User: The target is a bacterial Nif11 domain-containing protein.

Target sequence: MTVASAKAYIQRMREDETFRRTVNDCEDEAANWAFLRHNGYEFSLQEFKAAQAEIYDEYGITPL

Starting antibody Fv, numbered sequentially along each chain: VH: EVQLVQSGAEVKKPGSSVKVSCKASGGLFMMYYISWVRQAPGQGLEWMGGIDPVSGITNYAQKFQGRVTITADESTSTAYMELSSLRSEDTAVYYCARKLFEVLNKEYSPVSWGQGTLVTVSS VL: NFMLTQPHSVSESPGKTVTISCTRSSGSIGSDYVYWYQQRPGSAPTTVIYRNNNRASGVPDRFSGSIDSSSNSASLTISGLKTEDEADYYCQSADRSLKVMVFGGGTKLTVL

The predicted pose of the binder on its target:
Amino acid sequence: MTVASAKAYIQRMREDETFRRTVNDCEDEAANWAFLRHNGYEFSLQEFKAAQAEIYDEYGITPL
Amino acid sequence: EVQLVQSGAEVKKPGSSVKVSCKASGGLFMMYYISWVRQAPGQGLEWMGGIDPVSGITNYAQKFQGRVTITADESTSTAYMELSSLRSEDTAVYYCARKLFEVLNKEYSPVSWGQGTLVTVSS
Amino acid sequence: NFMLTQPHSVSESPGKTVTISCTRSSGSIGSDYVYWYQQRPGSAPTTVIYRNNNRASGVPDRFSGSIDSSSNSASLTISGLKTEDEADYYCQSADRSLKVMVFGGGTKLTVL
Repeated sequence: MTVASAKAYIQRMREDETFRRTVNDCEDEAANWAFLRHNGYEFSLQEFKAAQAEIYDEYGITPL
Repeated sequence: EVQLVQSGAEVKKPGSSVKVSCKASGGLFMMYYISWVRQAPGQGLEWMGGIDPVSGITNYAQKFQGRVTITADESTSTAYMELSSLRSEDTAVYYCARKLFEVLNKEYSPVSWGQGTLVTVSS
Repeated sequence: NFMLTQPHSVSESPGKTVTISCTRSSGSIGSDYVYWYQQRPGSAPTTVIYRNNNRASGVPDRFSGSIDSSSNSASLTISGLKTEDEADYYCQSADRSLKVMVFGGGTKLTVL
């Protein structure tokens, strides 16, 4: 569980269309989280938020 | 695909409150910002507010401060908008919209809209 | 916060090109992403353009978005205009400092 894992997940979602569609089209949220863990992505909600904030600051983006 | 299904139409009396629900499917609920937007008959789109489900932080348009409450229930992937002290001017179609946080989406449409919920405020 | 100003209406003939402007009143148009939504009568809005110039899934490539820093505006351009393009169009951006979304007033596109 790390901020680095959350950032790696964000990078994967941006760069891998198949992975992104799998995550976005899965309707069972618990199964979706299990899929992320199976692929080596494990992070808390707070770690995800920290990773997102770092990336938004880097690109100068409003997070709305 | 991300789908947003809203609760059904409501008829309300002035002075009462309404709570509209917006159930999301697809993706991970915490990865999206949920906005509420209304449209009075013959008028444009008006942003009311939104919520970040992870932090629970809400943002409200100044016009609705004190009358609107937006919440999210992660366990049911549902967002809610409650508008209190209703007046005839609040008669509108109320939409939820879900935006994937922009750093996550490269080629996907980041905004999905619910079907809308008509709220009629009448004596 | 800032306003986004759109023309109230535009019209053009089938096969022609129309451009709908979205001018930001204060601060830079480039500070936040611009989105464009299409709304047909009686329907929910749908996304046409996201993040300034990206077409949403299923949107024909005759739709394009652009940013012009010198006029502090965004534009939606529809080439090869078709009668089914007749709709209301809204631009949307955000006020980063106030953490609020801002919609343009909307433009009614009529295809004559």

Model: All structures and binding outcomes here are computed predictions, not experimental measurements.

User: Is VL p.Lys99Tyr a gain, a loss or neutral for binding?

Model: A predicted loss. In CDR-L3, VL Lys99 only grazes target Pro63 and Leu64. The tyrosine candidate has no reliable pose, so the contacts leave the loss unexplained. The starting design remains the reference.

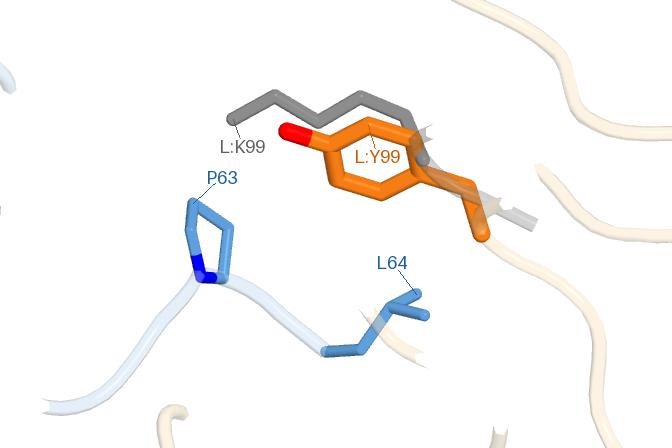
VL p.Lys99Tyr is shown with the old side chain in gray, the new one in orange, and target Pro63 and Leu64 in blue. Throughout, dashed lines are the polar contacts of just the one model drawn; the text follows the consensus of the predictions, so the two can differ.

User: Can VH p.Phe101Asn out-bind the reference?

Model: Yes, by a wide predicted margin. In CDR-H3, phenylalanine rests against target Gln52 and Tyr56, whereas asparagine hydrogen-bonds to that tyrosine. VH Asp52 also gains a hydrogen bond to target Gln52, though some CDR-H1 contacts go. A small polar side chain seems to suit these polar neighbours. This candidate becomes the reference.

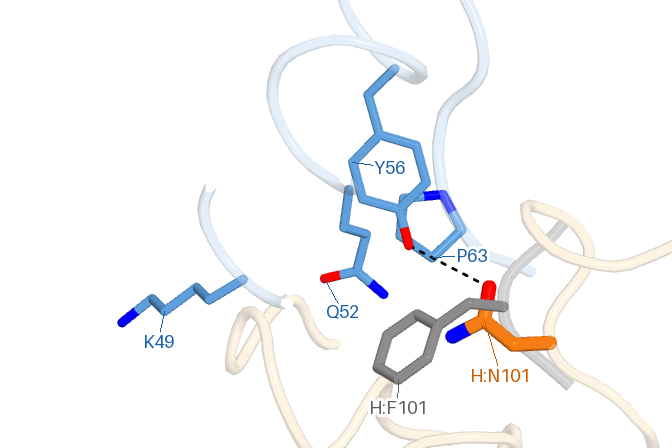
VH p.Phe101Asn is shown with target Lys49, Gln52, Tyr56 and Pro63.

User: Up, down or flat: how does VH p.Lys99Met affect binding?

Model: Down, in the prediction. This CDR-H3 lysine hydrogen-bonds to the backbone of target Leu64. Methionine has no side-chain donor and makes no lasting contact, which probably explains the drop. The reference stays.

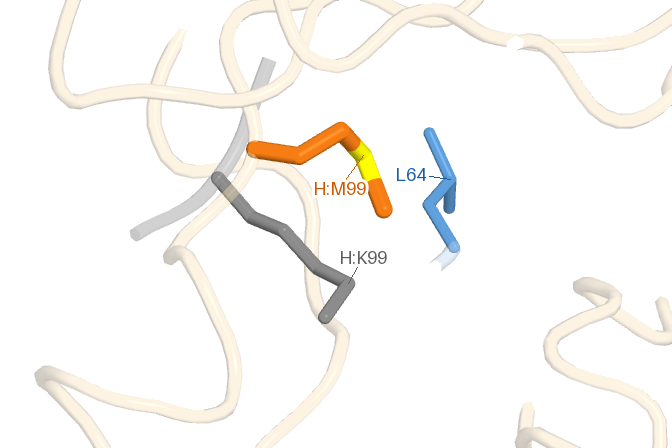
VH p.Lys99Met is shown with target Leu64.

User: Would ordering VH p.Met30Lys with VH p.Val54Gln give me a better binder?

Model: No, a far worse one is predicted. VH Met30 in CDR-H1 nestles against target Trp33, Phe43, Leu45 and Phe48, while VH Val54 in CDR-H2 meets target Leu45, Phe48, Lys49 and Gln52. The candidate cannot be placed reliably. Charge and polarity plausibly suit this largely hydrophobic surface poorly, but neither mutation is tested alone.

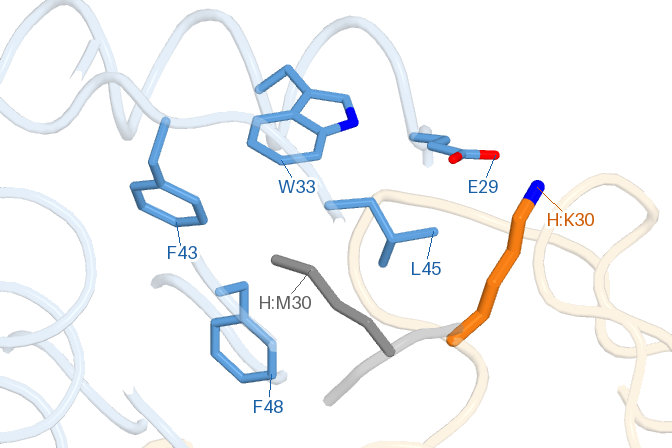
VH p.Met30Lys is laid onto the reference pose beside target Trp33, Phe43, Leu45 and Phe48.

User: Does VH p.Ser55Trp make a weaker or stronger partner?

Model: Much weaker, the prediction suggests. This CDR-H2 serine only brushes target Gln52, Tyr56 and Pro63. A bulky, rigid indole may not fit there, although no dependable pose is available to confirm crowding.

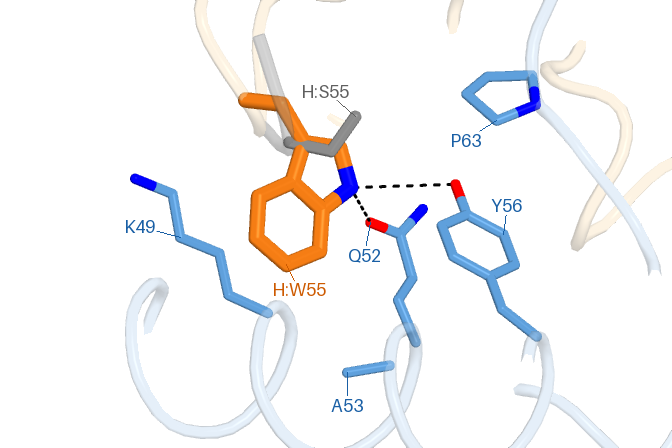
VH p.Ser55Trp is shown with target Gln52, Tyr56 and Pro63.

User: Gain, loss or neutral: VH p.Val54Met with VH p.Glu102Met?

Model: A large predicted loss. At VH 54, methionine keeps target Phe48 and Gln52 but trades Leu45 and Lys49 for Tyr56. In CDR-H3, VH Glu102 has only glancing contacts, and its replacement hydrogen-bonds through its backbone to target Arg14. Elsewhere, VH Met30 loses target Trp33 and Phe43, and VH Asp52 loses its bond to target Gln52. Those losses may matter, but either mutation could be responsible.

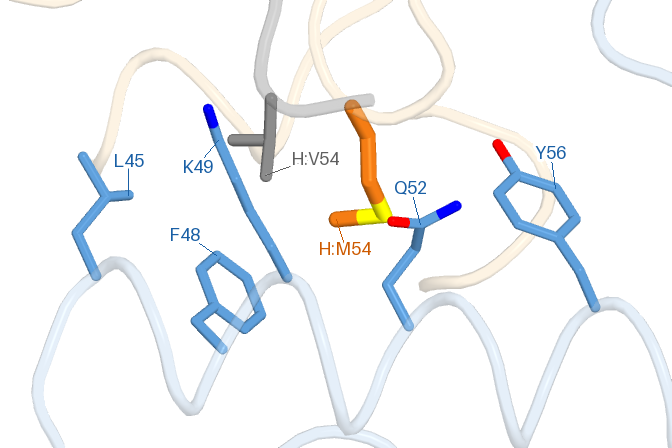
VH p.Val54Met is shown with target Leu45, Phe48, Lys49, Gln52 and Tyr56.

User: Can VH p.Asn101His out-bind the reference?

Model: No, it is predicted to fall short. Histidine keeps the hydrogen bond to target Tyr56, adds one to Gln52 and lies against Tyr56 and Pro63. Further along the loop, however, VH Leu104 and Asn105 lose their bonds to target Arg14 and Arg20. A ring here, whether histidine or phenylalanine, may seat the loop less well.

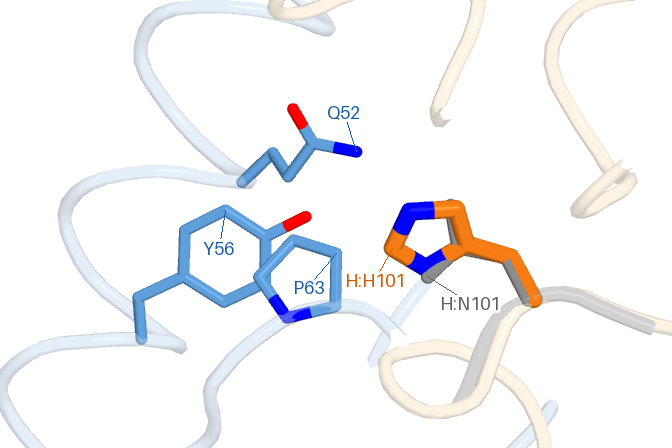
VH p.Asn101His is shown with target Gln52, Tyr56 and Pro63.

User: Does binding go up, down or stay flat with VH p.Asp52Thr and VH p.Ser55Arg?

Model: Flat, as modelled. In CDR-H2, threonine keeps aspartate's contact with target Pro63 but loses its hydrogen bonds to target Gln52 and Tyr56. Arginine, reaching further than serine, leans on target Tyr56 and forms a salt bridge with target Asp57. These effects may cancel, and the reference stays.

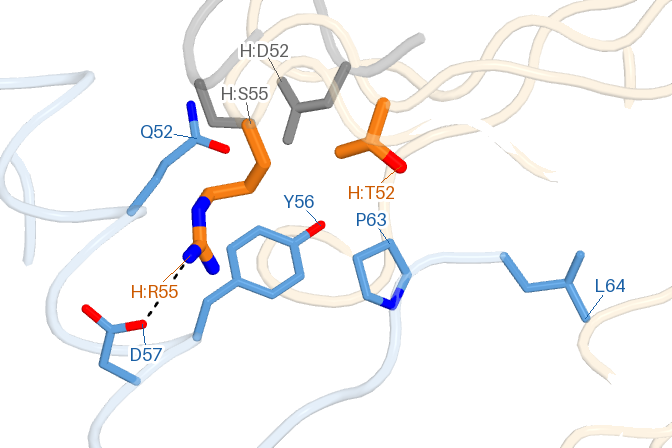
VH p.Asp52Thr and VH p.Ser55Arg are shown with target Gln52, Tyr56, Asp57 and Pro63.

User: Would VL p.Arg96Ser give me a better binder than I have now?

Model: No, an equivalent one is expected. This CDR-L3 arginine lies against target Leu64, while serine has no stable contact. VH Glu102 and Tyr108 pick up contacts with the same leucine, perhaps compensating. The mutation is not kept.

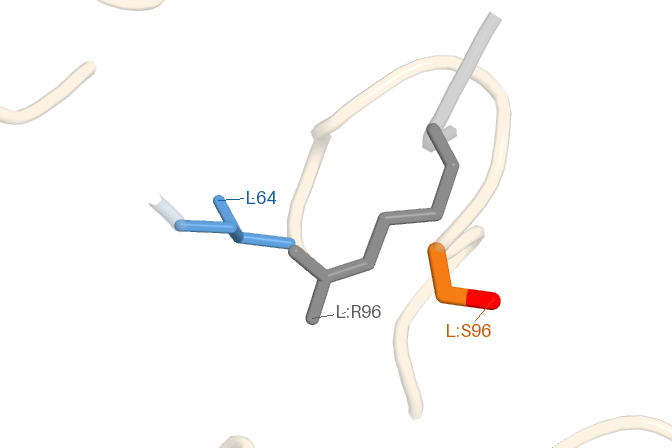
VL p.Arg96Ser is shown with target Leu64.

User: Is the candidate with VH p.Tyr33Phe and VH p.Ser55Asp weaker or stronger?

Model: Weaker, by the prediction. In CDR-H1, phenylalanine retains tyrosine's contact with target Leu64 and adds Pro63. Aspartate, peripheral like the serine it replaces, just skims target Lys49. Nearby, VH Asp52 loses its bond to target Gln52 and its packing against Pro63. A second carboxylate might unsettle CDR-H2, though the missing tyrosine hydroxyl could also contribute.

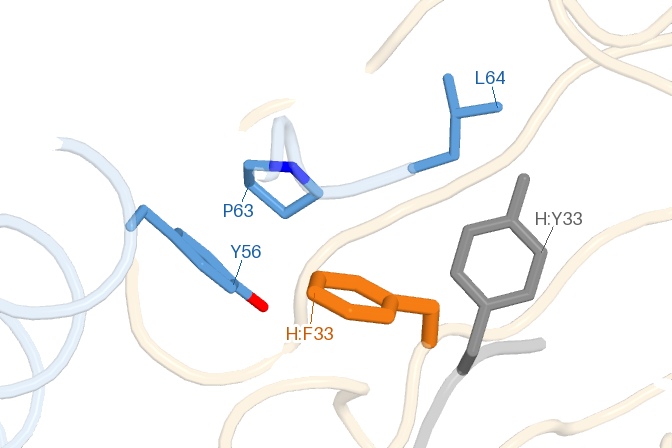
VH p.Tyr33Phe is shown with target Tyr56, Pro63 and Leu64.

User: Label VH p.Leu104Pro as a gain, a loss or neutral.

Model: A large computed loss. This CDR-H3 leucine sits against target Ile10, Met13 and Phe48 and shares a backbone hydrogen bond with target Arg14. The candidate yields no trustworthy pose. Proline is shorter, lacks an amide hydrogen and restricts the backbone, so it could spoil both kinds of contact.

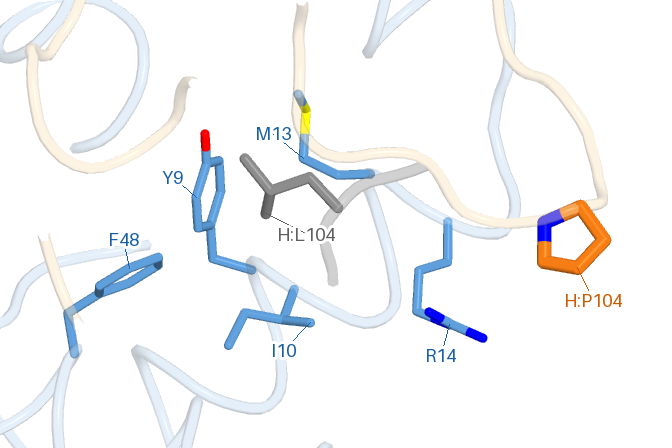
VH p.Leu104Pro is laid onto the reference pose beside target Ile10, Met13, Arg14 and Phe48.

User: Can VH p.Asp52Trp out-bind the reference?

Model: No, it falls far short in the prediction, and its placement is uncertain. The aspartate hydrogen-bonds to target Gln52 and Tyr56 while touching Pro63. Tryptophan removes those acceptors and is probably too large for the space.

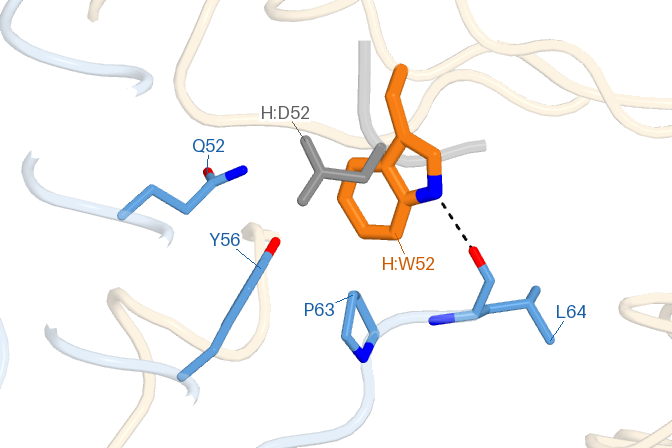
VH p.Asp52Trp is shown with target Gln52, Tyr56, Pro63 and Leu64.

User: Up, down or flat for VH p.Leu28Phe with VH p.Lys99Ile?

Model: Predicted binding goes sharply down. In CDR-H1, phenylalanine keeps leucine's contacts with target Glu29, Asn32 and Trp33 and adds Val23 and Leu36. Isoleucine loses the lysine's bond to the target Leu64 backbone. That echoes VH p.Lys99Met, but the phenylalanine may share the blame despite its extra packing.

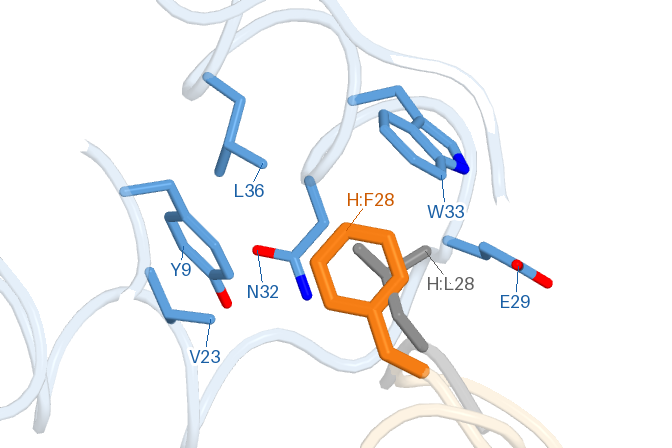
VH p.Leu28Phe is shown with target Val23, Glu29, Asn32, Trp33 and Leu36.

User: Would ordering VH p.Asn105Ile give me a better binder?

Model: Yes, a better one is predicted. This CDR-H3 asparagine both hydrogen-bonds to and rests against target Arg20, and isoleucine keeps only the packing. A nonpolar side chain may suit the arginine's aliphatic stretch. Other contacts shift too: VH Leu104 loses its backbone bond to target Arg14, and VH Tyr108 moves from target Arg21 to Leu64. This candidate becomes the reference.

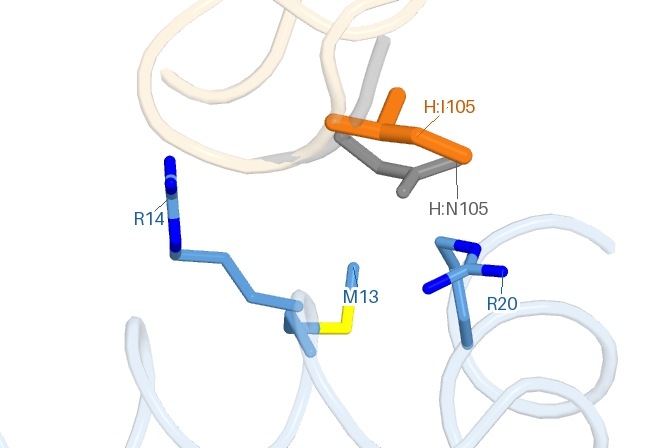
VH p.Asn105Ile is shown with target Met13, Arg14 and Arg20.

User: Does VL p.Met101Arg make a weaker or stronger partner?

Model: Apparently neither, as modelled. In CDR-L3, arginine preserves methionine's packing against target Leu64 and adds a hydrogen bond to its backbone. VH Glu102 and Tyr108 lose their contacts with that residue, possibly offsetting the new bond. The reference stays.

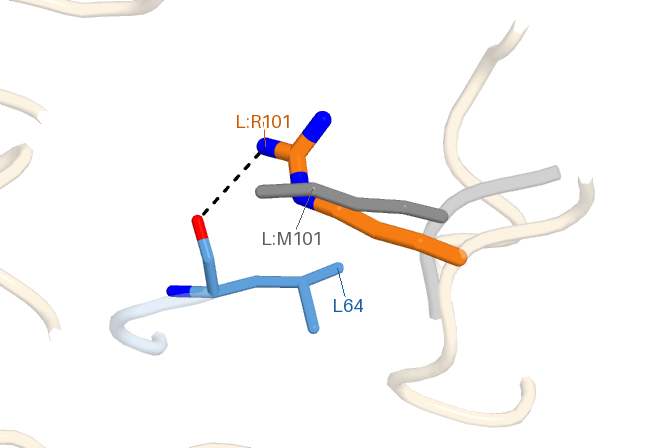
VL p.Met101Arg is shown with target Leu64.

User: Gain, loss or neutral: VH p.Met31Asn with VH p.Tyr108Ala?

Model: A large predicted gain. In CDR-H1, methionine's packing against target Val23 gives way to a hydrogen bond from asparagine to target Tyr9. In CDR-H3, alanine gives up tyrosine's contact with target Leu64. VH Gly27 gains backbone bonds to target Cys26 and Asn32, and VH Leu28 reaches target Leu36. CDR-H1 may therefore sit better, though neither mutation can be credited alone. Both enter the reference.

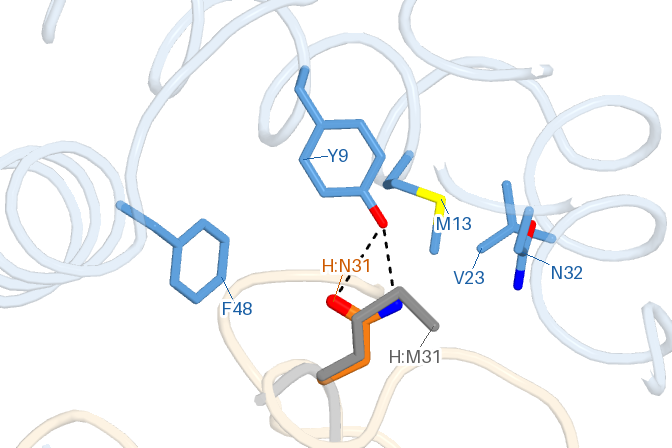
VH p.Met31Asn is shown with target Tyr9, Val23 and Asn32.

User: Can VH p.Gly26Arg out-bind the reference?

Model: No, the prediction is a tie. This CDR-H1 glycine lightly touches target Asn24, Cys26 and Glu27. Arginine lies along target Asp25 and Glu27 and forms a salt bridge with the latter, but VH Gly27 loses its bond to target Asn32. The exchange seems even, and the reference stays.

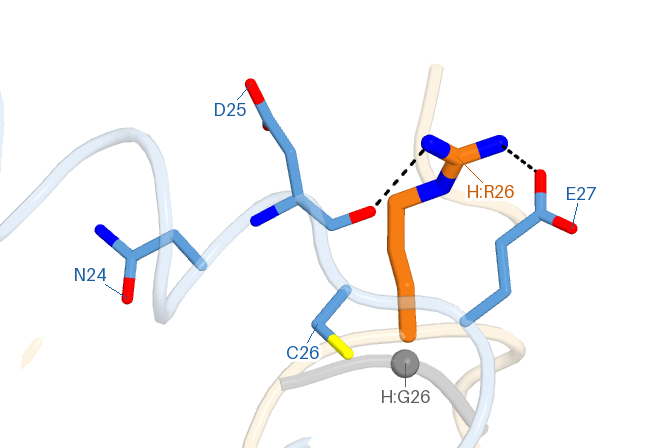
VH p.Gly26Arg is shown with target Asn24, Asp25, Cys26 and Glu27.

User: Up, down or flat for VH p.Asp52Tyr with VL p.Lys99Phe?

Model: Far down in the prediction, with no reliable pose. VH Asp52 hydrogen-bonds to target Gln52 and Tyr56, while VL Lys99 merely brushes target Thr62 and Leu64. A different aromatic residue fares poorly on its own at each position, so both mutations may contribute.

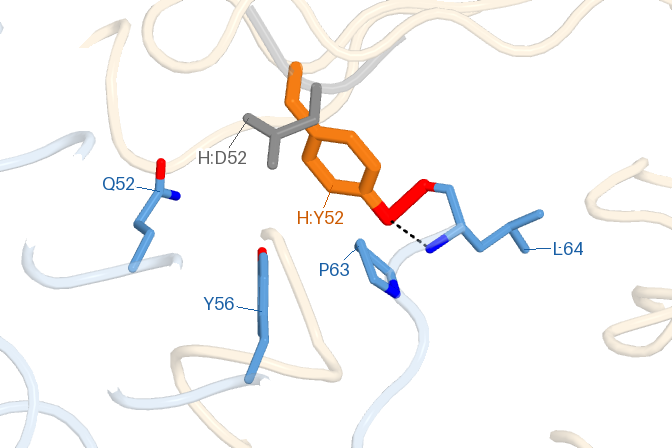
VH p.Asp52Tyr is shown with target Gln52, Tyr56, Pro63 and Leu64.

User: Which design ranks highest overall?

Model: The one carrying VH p.Met31Asn, p.Phe101Asn, p.Asn105Ile and p.Tyr108Ala. It is predicted to bind far better than the start, with a confidently modelled interface.

Its sequence is: VH: EVQLVQSGAEVKKPGSSVKVSCKASGGLFMNYYISWVRQAPGQGLEWMGGIDPVSGITNYAQKFQGRVTITADESTSTAYMELSSLRSEDTAVYYCARKLNEVLIKEASPVSWGQGTLVTVSS VL: NFMLTQPHSVSESPGKTVTISCTRSSGSIGSDYVYWYQQRPGSAPTTVIYRNNNRASGVPDRFSGSIDSSSNSASLTISGLKTEDEADYYCQSADRSLKVMVFGGGTKLTVL

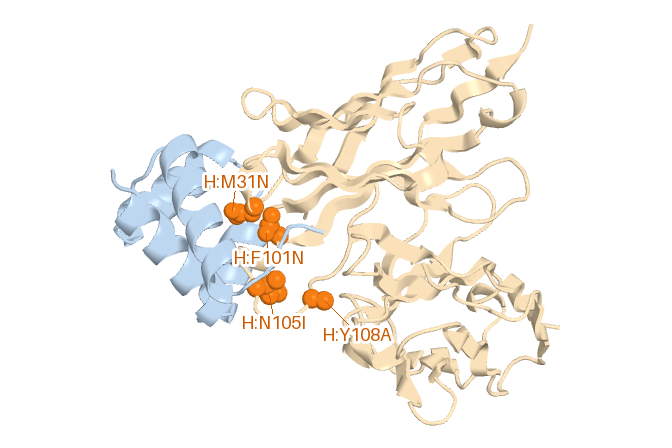
The whole complex is shown with the target in pale blue, the binder in pale orange and the side chains that differ from the start as orange spheres.

User: What does this target want from a binder?

Model: The predictions favor an interface carried mostly by VH, with hydrophobic anchors beside compact polar residues. VH Leu28, Met30, Val54 and Leu104 cover the target's nonpolar surface, including Ile10, Met13, Trp33, Leu36, Phe43 and Phe48. At VH 105, isoleucine is preferred to asparagine against target Arg20.

The favored polar contacts join VH Asp52 to target Gln52 and Tyr56, VH Asn101 to target Tyr56, and VH Lys99 to the backbone of target Leu64. VH Asn31, which bonds to target Tyr9, is supported only together with VH Ala108.

The predictions argue against aromatic rings at VH 52 and 101 and VL 99, tryptophan at VH 55, proline at VH 104 and nonpolar replacements for VH Lys99. They also disfavor making VH 30 and 54 polar together. Candidates with new arginine salt bridges at VH 26 or 55 only tie, so an added contact is best weighed against the ones it displaces.